The target is a bacterial GIY-YIG nuclease family protein.

Target sequence: MERDTYKYHLKQGRKVVHKGITDDLDRREIEHQRNYPGARIQQVGRRTSRTAALKWEREGGKRSYRK

Starting minibinder: SIRRRLLAAYERSSREAIRLGERILADLERRARGVPDDEDVQELIEDAEFSLEQLRRAVAAGGSERARDDAYTAVEHLGDFLDGLEAAIERLLQ

All structures and effects described here come from computer predictions, not from measurements.

## Variant 1: F81D

The binder's Phe81, on helix 4, rests against the target's Val44, Gly45 and Arg63. What does F81D do to the starting design?

Computed binding goes down, and the binder can no longer be placed reliably. Aspartate might pair with an arginine, but it probably cannot replace the ring's nonpolar cover over Val44 and Gly45.

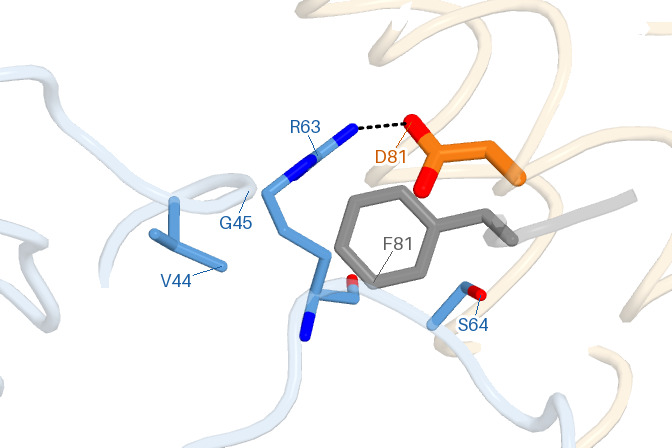
F81D beside the target's Val44, Gly45, Arg63 and Ser64, with the old side chain gray, the new one orange and target residues blue. Dashes in these pictures mark polar contacts in a single prediction; the text counts only contacts that most of the models share.

## Variant 2: D47K+F50V

On binder helix 3, Asp47 forms salt bridges with the target's Lys7 and Arg63, touches Gly45 and hydrogen-bonds to the Arg46 backbone. The binder's Phe50 covers the target's Gln43, Gly45 and Arg46. How does D47K+F50V fare?

It is predicted to bind far worse, with no dependable binding arrangement. A lysine among positive target residues is a plausible cause, although the smaller side chain at 50 may contribute.

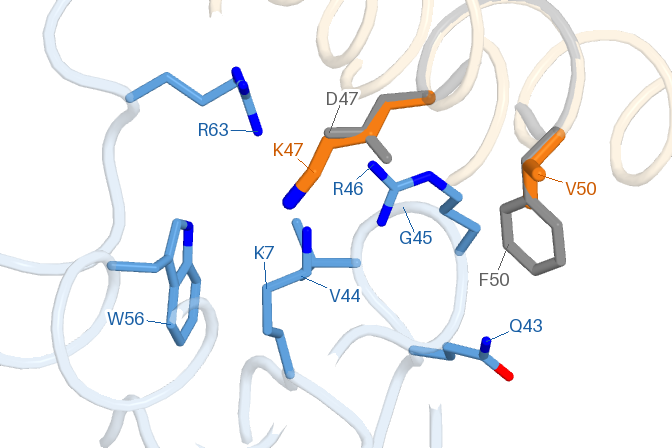
D47K+F50V laid onto the earlier pose, near the target's Lys7, Gln43 to Arg46, and Arg63.

## Variant 3: D70S+F81K

The binder's Asp70, on helix 4, only grazes the target's Gln42, while Phe81 covers Val44, Gly45 and Arg63. What follows from D70S+F81K?

Predicted affinity is much lower, and the binder's position becomes uncertain. Lysine removes the ring and could repel the target's Arg63, but the two mutations' effects cannot be separated.

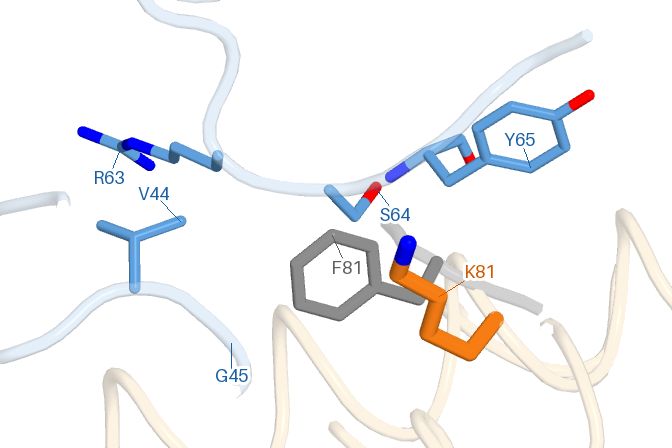
F81K beside the target's Val44, Gly45, Arg63, Ser64 and Tyr65.

## Variant 4: E11D+R15E

Neither Glu11 on binder helix 1 nor Arg15 on helix 2 keeps in contact with the target. What is the effect of E11D+R15E?

The pair is predicted to be advantageous, and this becomes the best design so far. Both positions stay out of contact, yet the binder moves: its His77 reaches the target's Arg63, while its Asp47 and Glu76 lose their salt bridges to Lys7 and Lys11. The contacts do not explain the gain, though a more negative binder may suit this positively charged target.

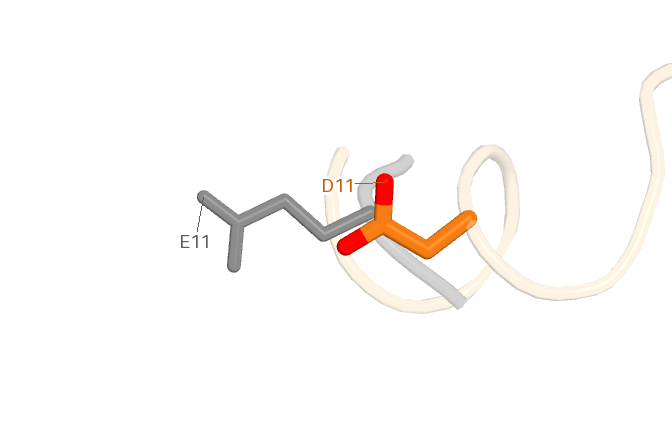
E11D, with no target residue near enough to draw.

## Variant 5: H77V

The binder's His77, on helix 4, lies against the target's Val44 and Arg63. What happens with H77V?

Computed binding goes up sharply, making this the best design so far. Valine only brushes the target's His9 and Val44, but the binder resettles. Its Asp47 regains the salt bridge to Lys7, and its Glu43 and Gln54 hydrogen-bond to the target's Thr48 and Gln43 backbone, respectively. The benefit probably comes from this new seating more than from valine's own contacts.

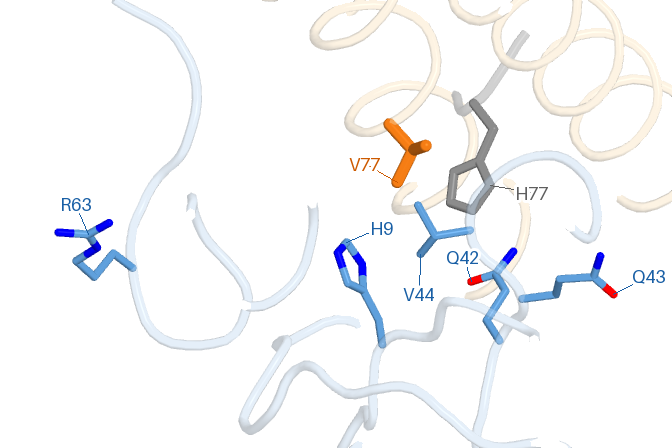
H77V near the target's His9, Gln42, Gln43, Val44 and Arg63.

## Variant 6: Y10F

Tyr10, on binder helix 1, has no lasting contact with the target. Does Y10F change anything?

It is predicted to be tolerated, with no clear gain, and is not kept. Phenylalanine also stays clear of the target, so the missing hydroxyl probably matters little, although the binder's Glu43 picks up a salt bridge to the target's Arg63.

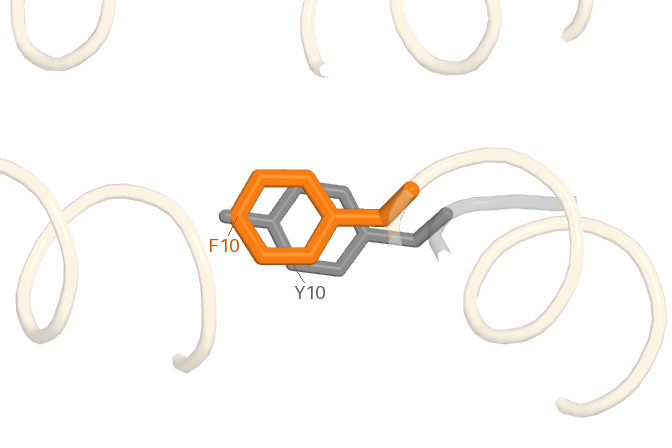
Y10F, with no target residue within drawing range.

## Variant 7: E46Y+F50V+Q54R

Along binder helix 3, Glu46 pairs with the target's Arg3 and touches Arg46, Phe50 covers Gln43, Gly45 and Arg46, and Gln54 bonds to the Gln43 backbone. How does E46Y+F50V+Q54R compare?

Predicted affinity is far lower, and the binder changes position. Tyr46 keeps contact with the target's Arg46 but loses the salt bridge, and Val50 no longer reaches Gln43. Arg54 hydrogen-bonds to the target's Gln43 and Gly45 backbone. Removing an acid and adding a base may outweigh those bonds, though no mutation is isolated.

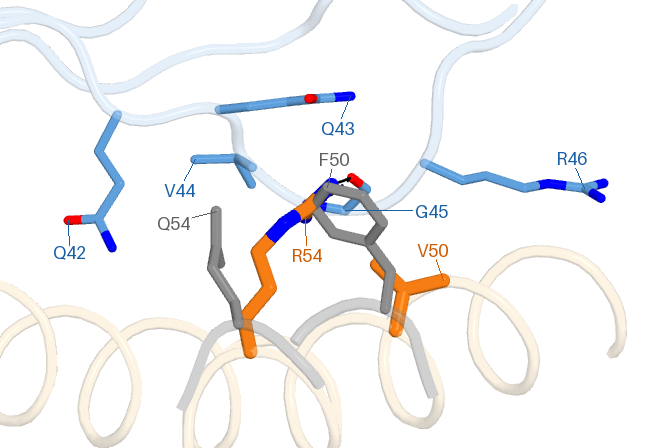
F50V and Q54R along the target's Gln42 to Arg46.

## Variant 8: D47K+F50H+R66K

The binder's Asp47 engages the target's Lys7, Gly45 and Arg46 backbone, with Phe50 alongside. Arg66, on binder helix 4, leans against the target's Arg40 despite their like charges. What does D47K+F50H+R66K do?

The combination is predicted to be highly damaging and yields no trustworthy complex. Charge reversal at 47 is again a suspect, though either accompanying mutation could share the blame.

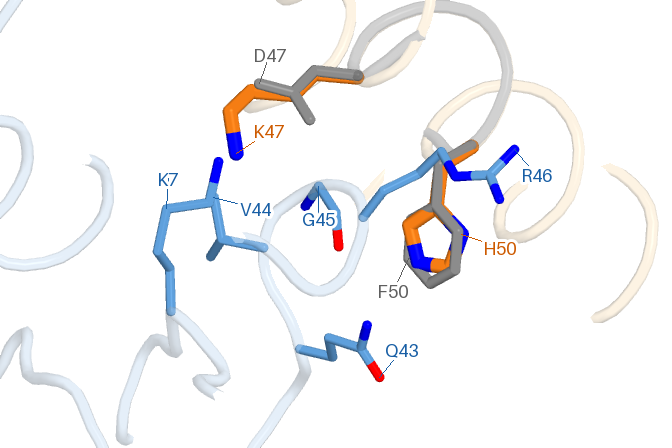
D47K and F50H laid onto the earlier pose, near the target's Lys7 and Gln43 to Arg46.

## Variant 9: Y10F+T73V+V77H

The binder's Tyr10 is away from the interface. On helix 4, Thr73 hydrogen-bonds to the target's Lys11 and Gln42 and touches Arg14, while Val77 skims His9 and Val44. What comes of Y10F+T73V+V77H?

This variant is predicted to bind better and becomes the best design so far. Phe10 remains out of contact, Val73 nestles against the target's Lys11, Arg14 and Gln42, and the restored His77 hydrogen-bonds to His9 while touching Val44 and Ser64. Valine may suit the hydrocarbon stems of those long target side chains, and histidine's value may depend on its neighbors. No single mutation can claim the gain.

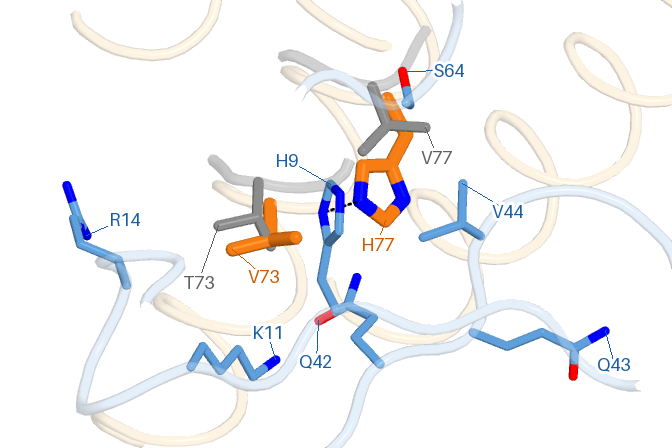
T73V and V77H facing the target's His9, Lys11, Arg14, Gln42, Val44 and Ser64.

## Variant 10: Q54L+D80T

The binder's Gln54 bonds to the target's Gln43 backbone. Asp80, on binder helix 4, forms a salt bridge with the target's Arg63 and hydrogen-bonds to Ser64. How does Q54L+D80T affect the design?

Computed binding stays about level, and the pair is not adopted. Leu54 makes only slight contact with the target's Gln43, and Thr80 has no stable partner. The lost polar bonds may be worth little because water competes for them.

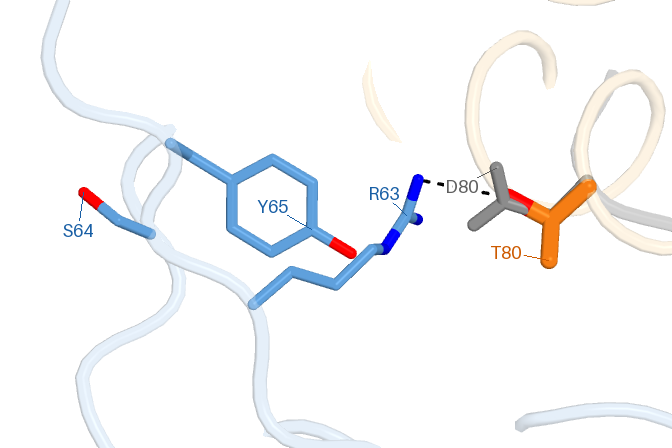
D80T beside the target's Arg63, Ser64 and Tyr65.

## Variant 11: D47K+A74I

The binder's Asp47 now touches the target's Gly45 and bonds to the Arg46 backbone, while Ala74 on helix 4 just reaches Gln42. What is the result of D47K+A74I?

Computed binding goes down steeply, and no reliable placement emerges. Lysine cannot accept a backbone hydrogen bond as aspartate can, which may matter even without the earlier salt bridges. Isoleucine could also crowd the interface.

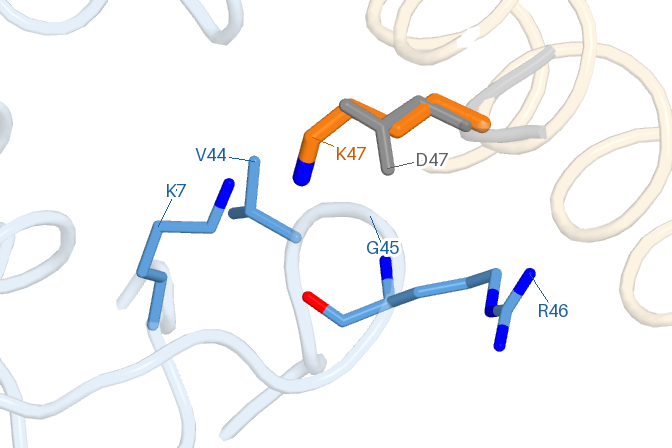
D47K laid onto the earlier pose, near the target's Lys7, Val44, Gly45 and Arg46.

## Variant 12: E46D+D69E+H77W

The binder's Glu46 pairs with the target's Arg3 and Arg46, Asp69 on helix 4 pairs with Arg14 and touches Gly13, and His77 bonds to His9. How does E46D+D69E+H77W turn out?

It is predicted to bind much worse. Asp46 retains only the target's Arg3, Glu69 keeps its salt bridge, and Trp77 lies against His9, Val44 and Arg63 without the hydrogen bond. The binder shifts, and its Arg66 leaves the target's Arg40. Tryptophan's bulk may force this move, though the altered reach of the acids could contribute.

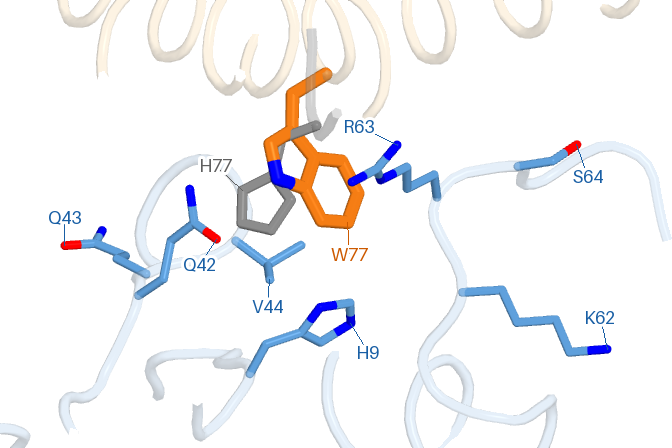
H77W among the target's His9, Gln42 to Val44, and Lys62 to Ser64.

## Variant 13: Y72M

Tyr72, on binder helix 4, lies against the target's Arg14. What does Y72M bring?

This one mutation is predicted to be severely damaging. Methionine hardly reaches Arg14, and the binder slides, with its Phe50 and Gln54 both losing the target's Gln43. A flat aromatic ring suits arginine's flat, charged tip, and that contact probably helps hold the whole binder in place.

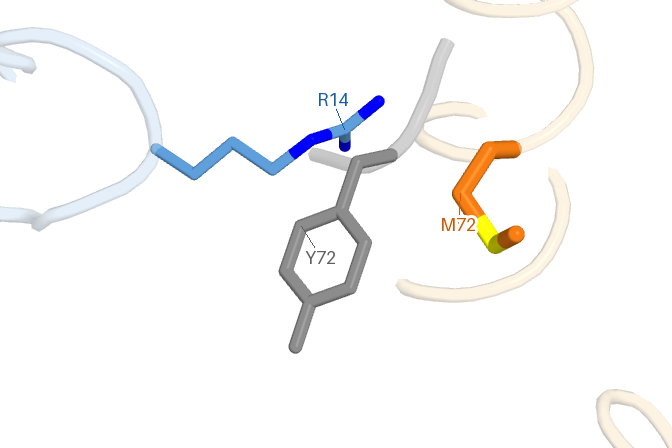
Y72M beside the target's Arg14.

## Variant 14: Q54L+F81D

The binder's Gln54 bonds to the target's Gln43 backbone, and Phe81 now spans Val44, Gly45, Ser64 and Tyr65. Where does Q54L+F81D leave the design?

Predicted affinity is much lower. Leu54 only grazes the target's Gln42 and Gln43, and Asp81 scarcely meets Arg63. Because Q54L belonged to a tolerated pair and F81D alone lowered computed binding earlier, loss of the ring is the likelier cause.

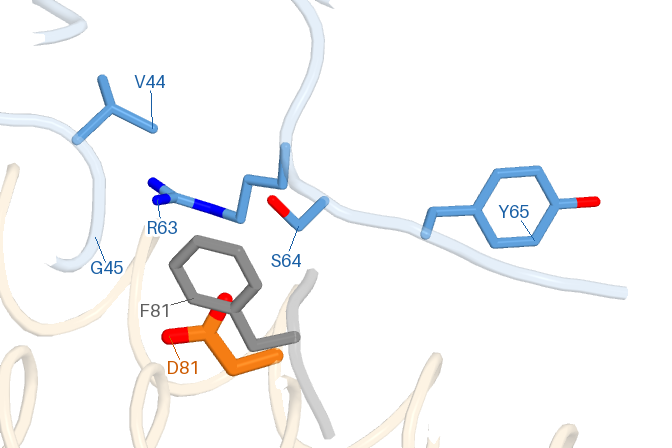
F81D near the target's Val44, Gly45, Arg63, Ser64 and Tyr65.

## Variant 15: Y72H+E76N

The binder's Tyr72 rests on the target's Arg14, while Glu76, a helical turn away, brushes Arg14, Val16 and Ser64. How does Y72H+E76N perform?

It is predicted to bind far worse, with no well-defined position on the target. Histidine's smaller, more polar ring may be a poor substitute against Arg14, and losing a nearby negative charge could add to the cost.

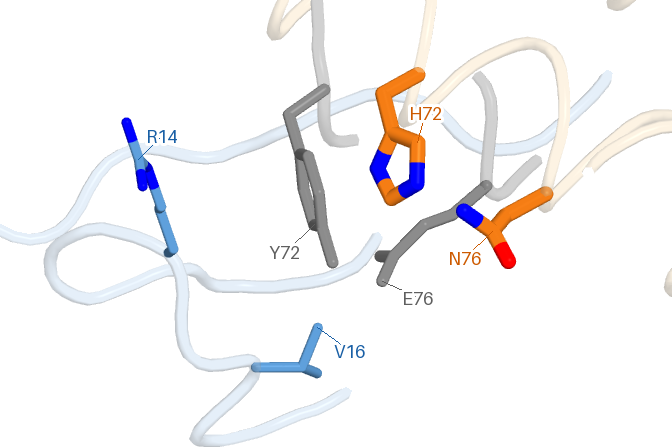
Y72H and E76N near the target's Arg14 and Val16.

## Variant 16: R3K+F50V

The binder's Arg3, on helix 1, sits near the target's like-charged Arg63, and its Phe50 covers Gln43, Gly45 and Arg46. What does R3K+F50V change?

The pair is predicted to be tolerated, leaving the best design so far in place. Lys3 stays clear of the target, Val50 touches only Gly45, and the binder's Asp47 gains contact with the target's Arg46. Relief from repulsion may offset the lost packing, or the ring may be dispensable. Either way, F50V need not explain the earlier losses.

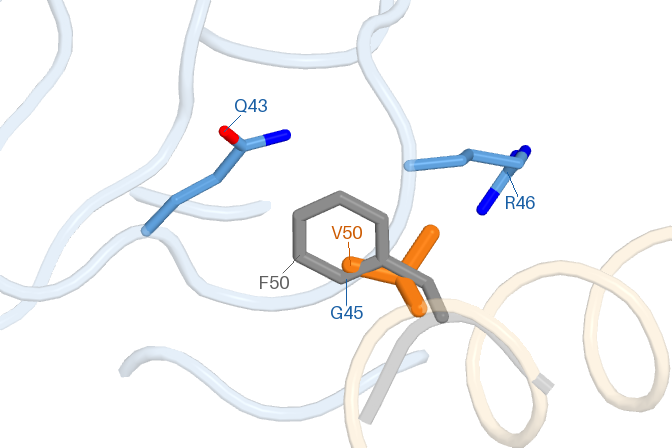
F50V beside the target's Gln43, Gly45 and Arg46.

## Variant 17: D70Q

The binder's Asp70 now forms salt bridges with the target's Lys11 and Arg40, and its backbone bonds to Gln42. What happens with D70Q?

Computed binding goes down markedly. Gln70 holds no lasting contact, the binder repositions, and its Arg66 loses the target's Arg40. The negative charge probably anchors this part of helix 4 and may make those neighboring arginines compatible.

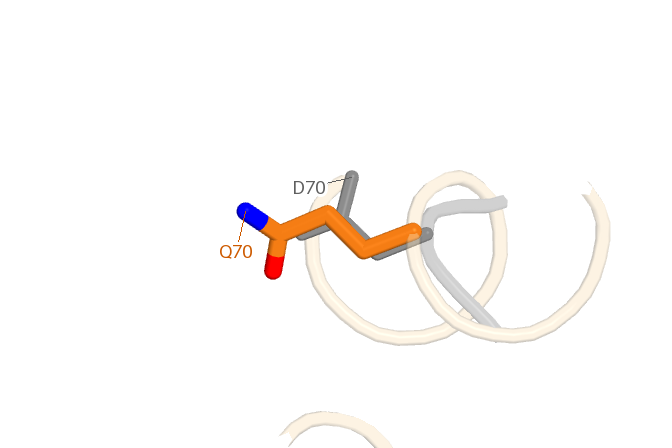
D70Q with the old binder laid onto the new pose and no target residue close enough to draw.

## Variant 18: V73T+H77E+D80S

The binder's Val73 contacts the target's Lys11, Arg14 and Gln42, His77 meets His9, Val44 and Ser64, and Asp80 engages Arg63 and Ser64. How does V73T+H77E+D80S compare?

Predicted affinity is far lower. Thr73 loses the target's Arg14, Glu77 bonds to His9 but gives up Val44 and Ser64, and Ser80 has no regular partner. Since replacing Asp80 was tolerated before, reduced packing at 73 and 77 seems the likelier explanation.

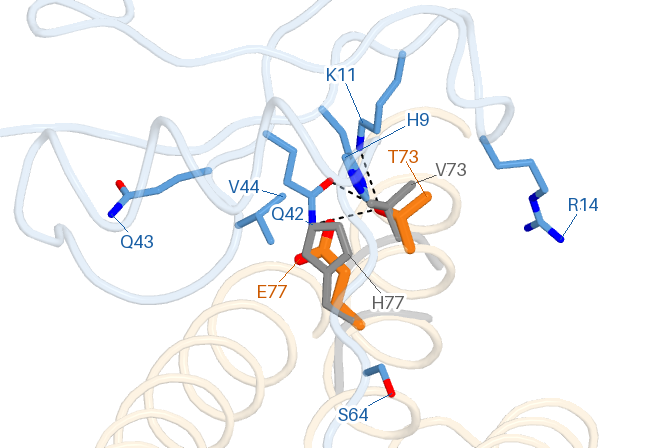
V73T and H77E facing the target's His9, Lys11, Arg14, Gln42, Val44 and Ser64.

## Variant 19: V73S+F81L

The binder's Val73 sits against the target's Lys11, Arg14 and Gln42, and Phe81 against Val44, Gly45, Ser64 and Tyr65. What is the effect of V73S+F81L?

The pair is predicted to be very damaging. Ser73 hydrogen-bonds to the target's Lys11 but loses Arg14 and Gln42, while Leu81 only skims Tyr65. Both side chains are smaller, and the lost packing probably outweighs the new bond.

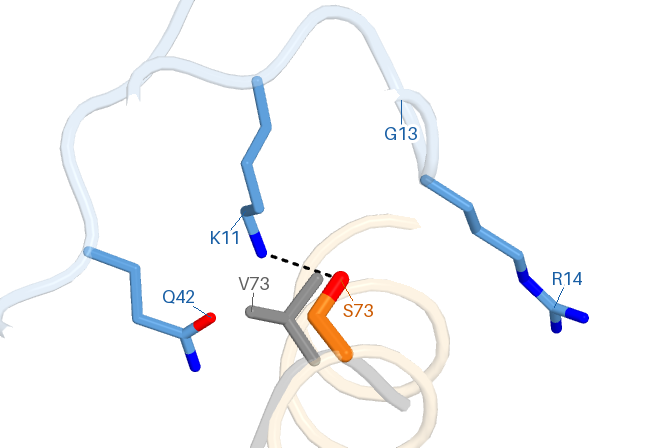
V73S near the target's Lys11, Gly13, Arg14 and Gln42.

## The resulting design

The best design overall is variant 9, which carries Y10F+E11D+R15E+T73V and is predicted to bind far better than the start.

Final sequence: SIRRRLLAAFDRSSEEAIRLGERILADLERRARGVPDDEDVQELIEDAEFSLEQLRRAVAAGGSERARDDAYVAVEHLGDFLDGLEAAIERLLQ

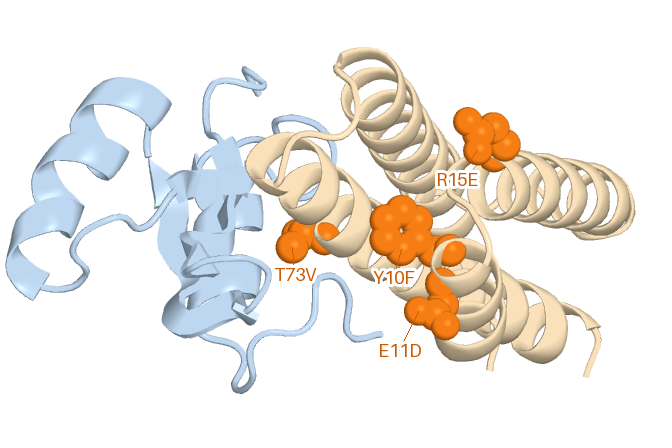
The final complex, with the target pale blue, the binder pale orange and side chains that differ from the start as orange spheres.

## What this target wants

The predictions favor a binder that combines acids with well-fitted nonpolar side chains along helices 3 and 4. Single mutations give the clearest support to Asp70 against the target's Lys11 and Arg40, Tyr72 against Arg14, and Phe81 over Val44 and Gly45.

Combined mutations suggest keeping Asp47 at the target's Arg46 backbone, Glu46 near Arg3 and Arg46, and Val73 among Lys11, Arg14 and Gln42. Binder position 77 depends on context: valine is favored alongside Thr73, while the best design pairs histidine with Val73. Positions 50, 54 and 80 appear more forgiving.

The predictions argue against lysine at binder position 47, glutamine at 70, and giving up the aromatic residues at 72 or 81. They also disfavor, less certainly, tryptophan or glutamate at 77 and small polar side chains in place of Val73.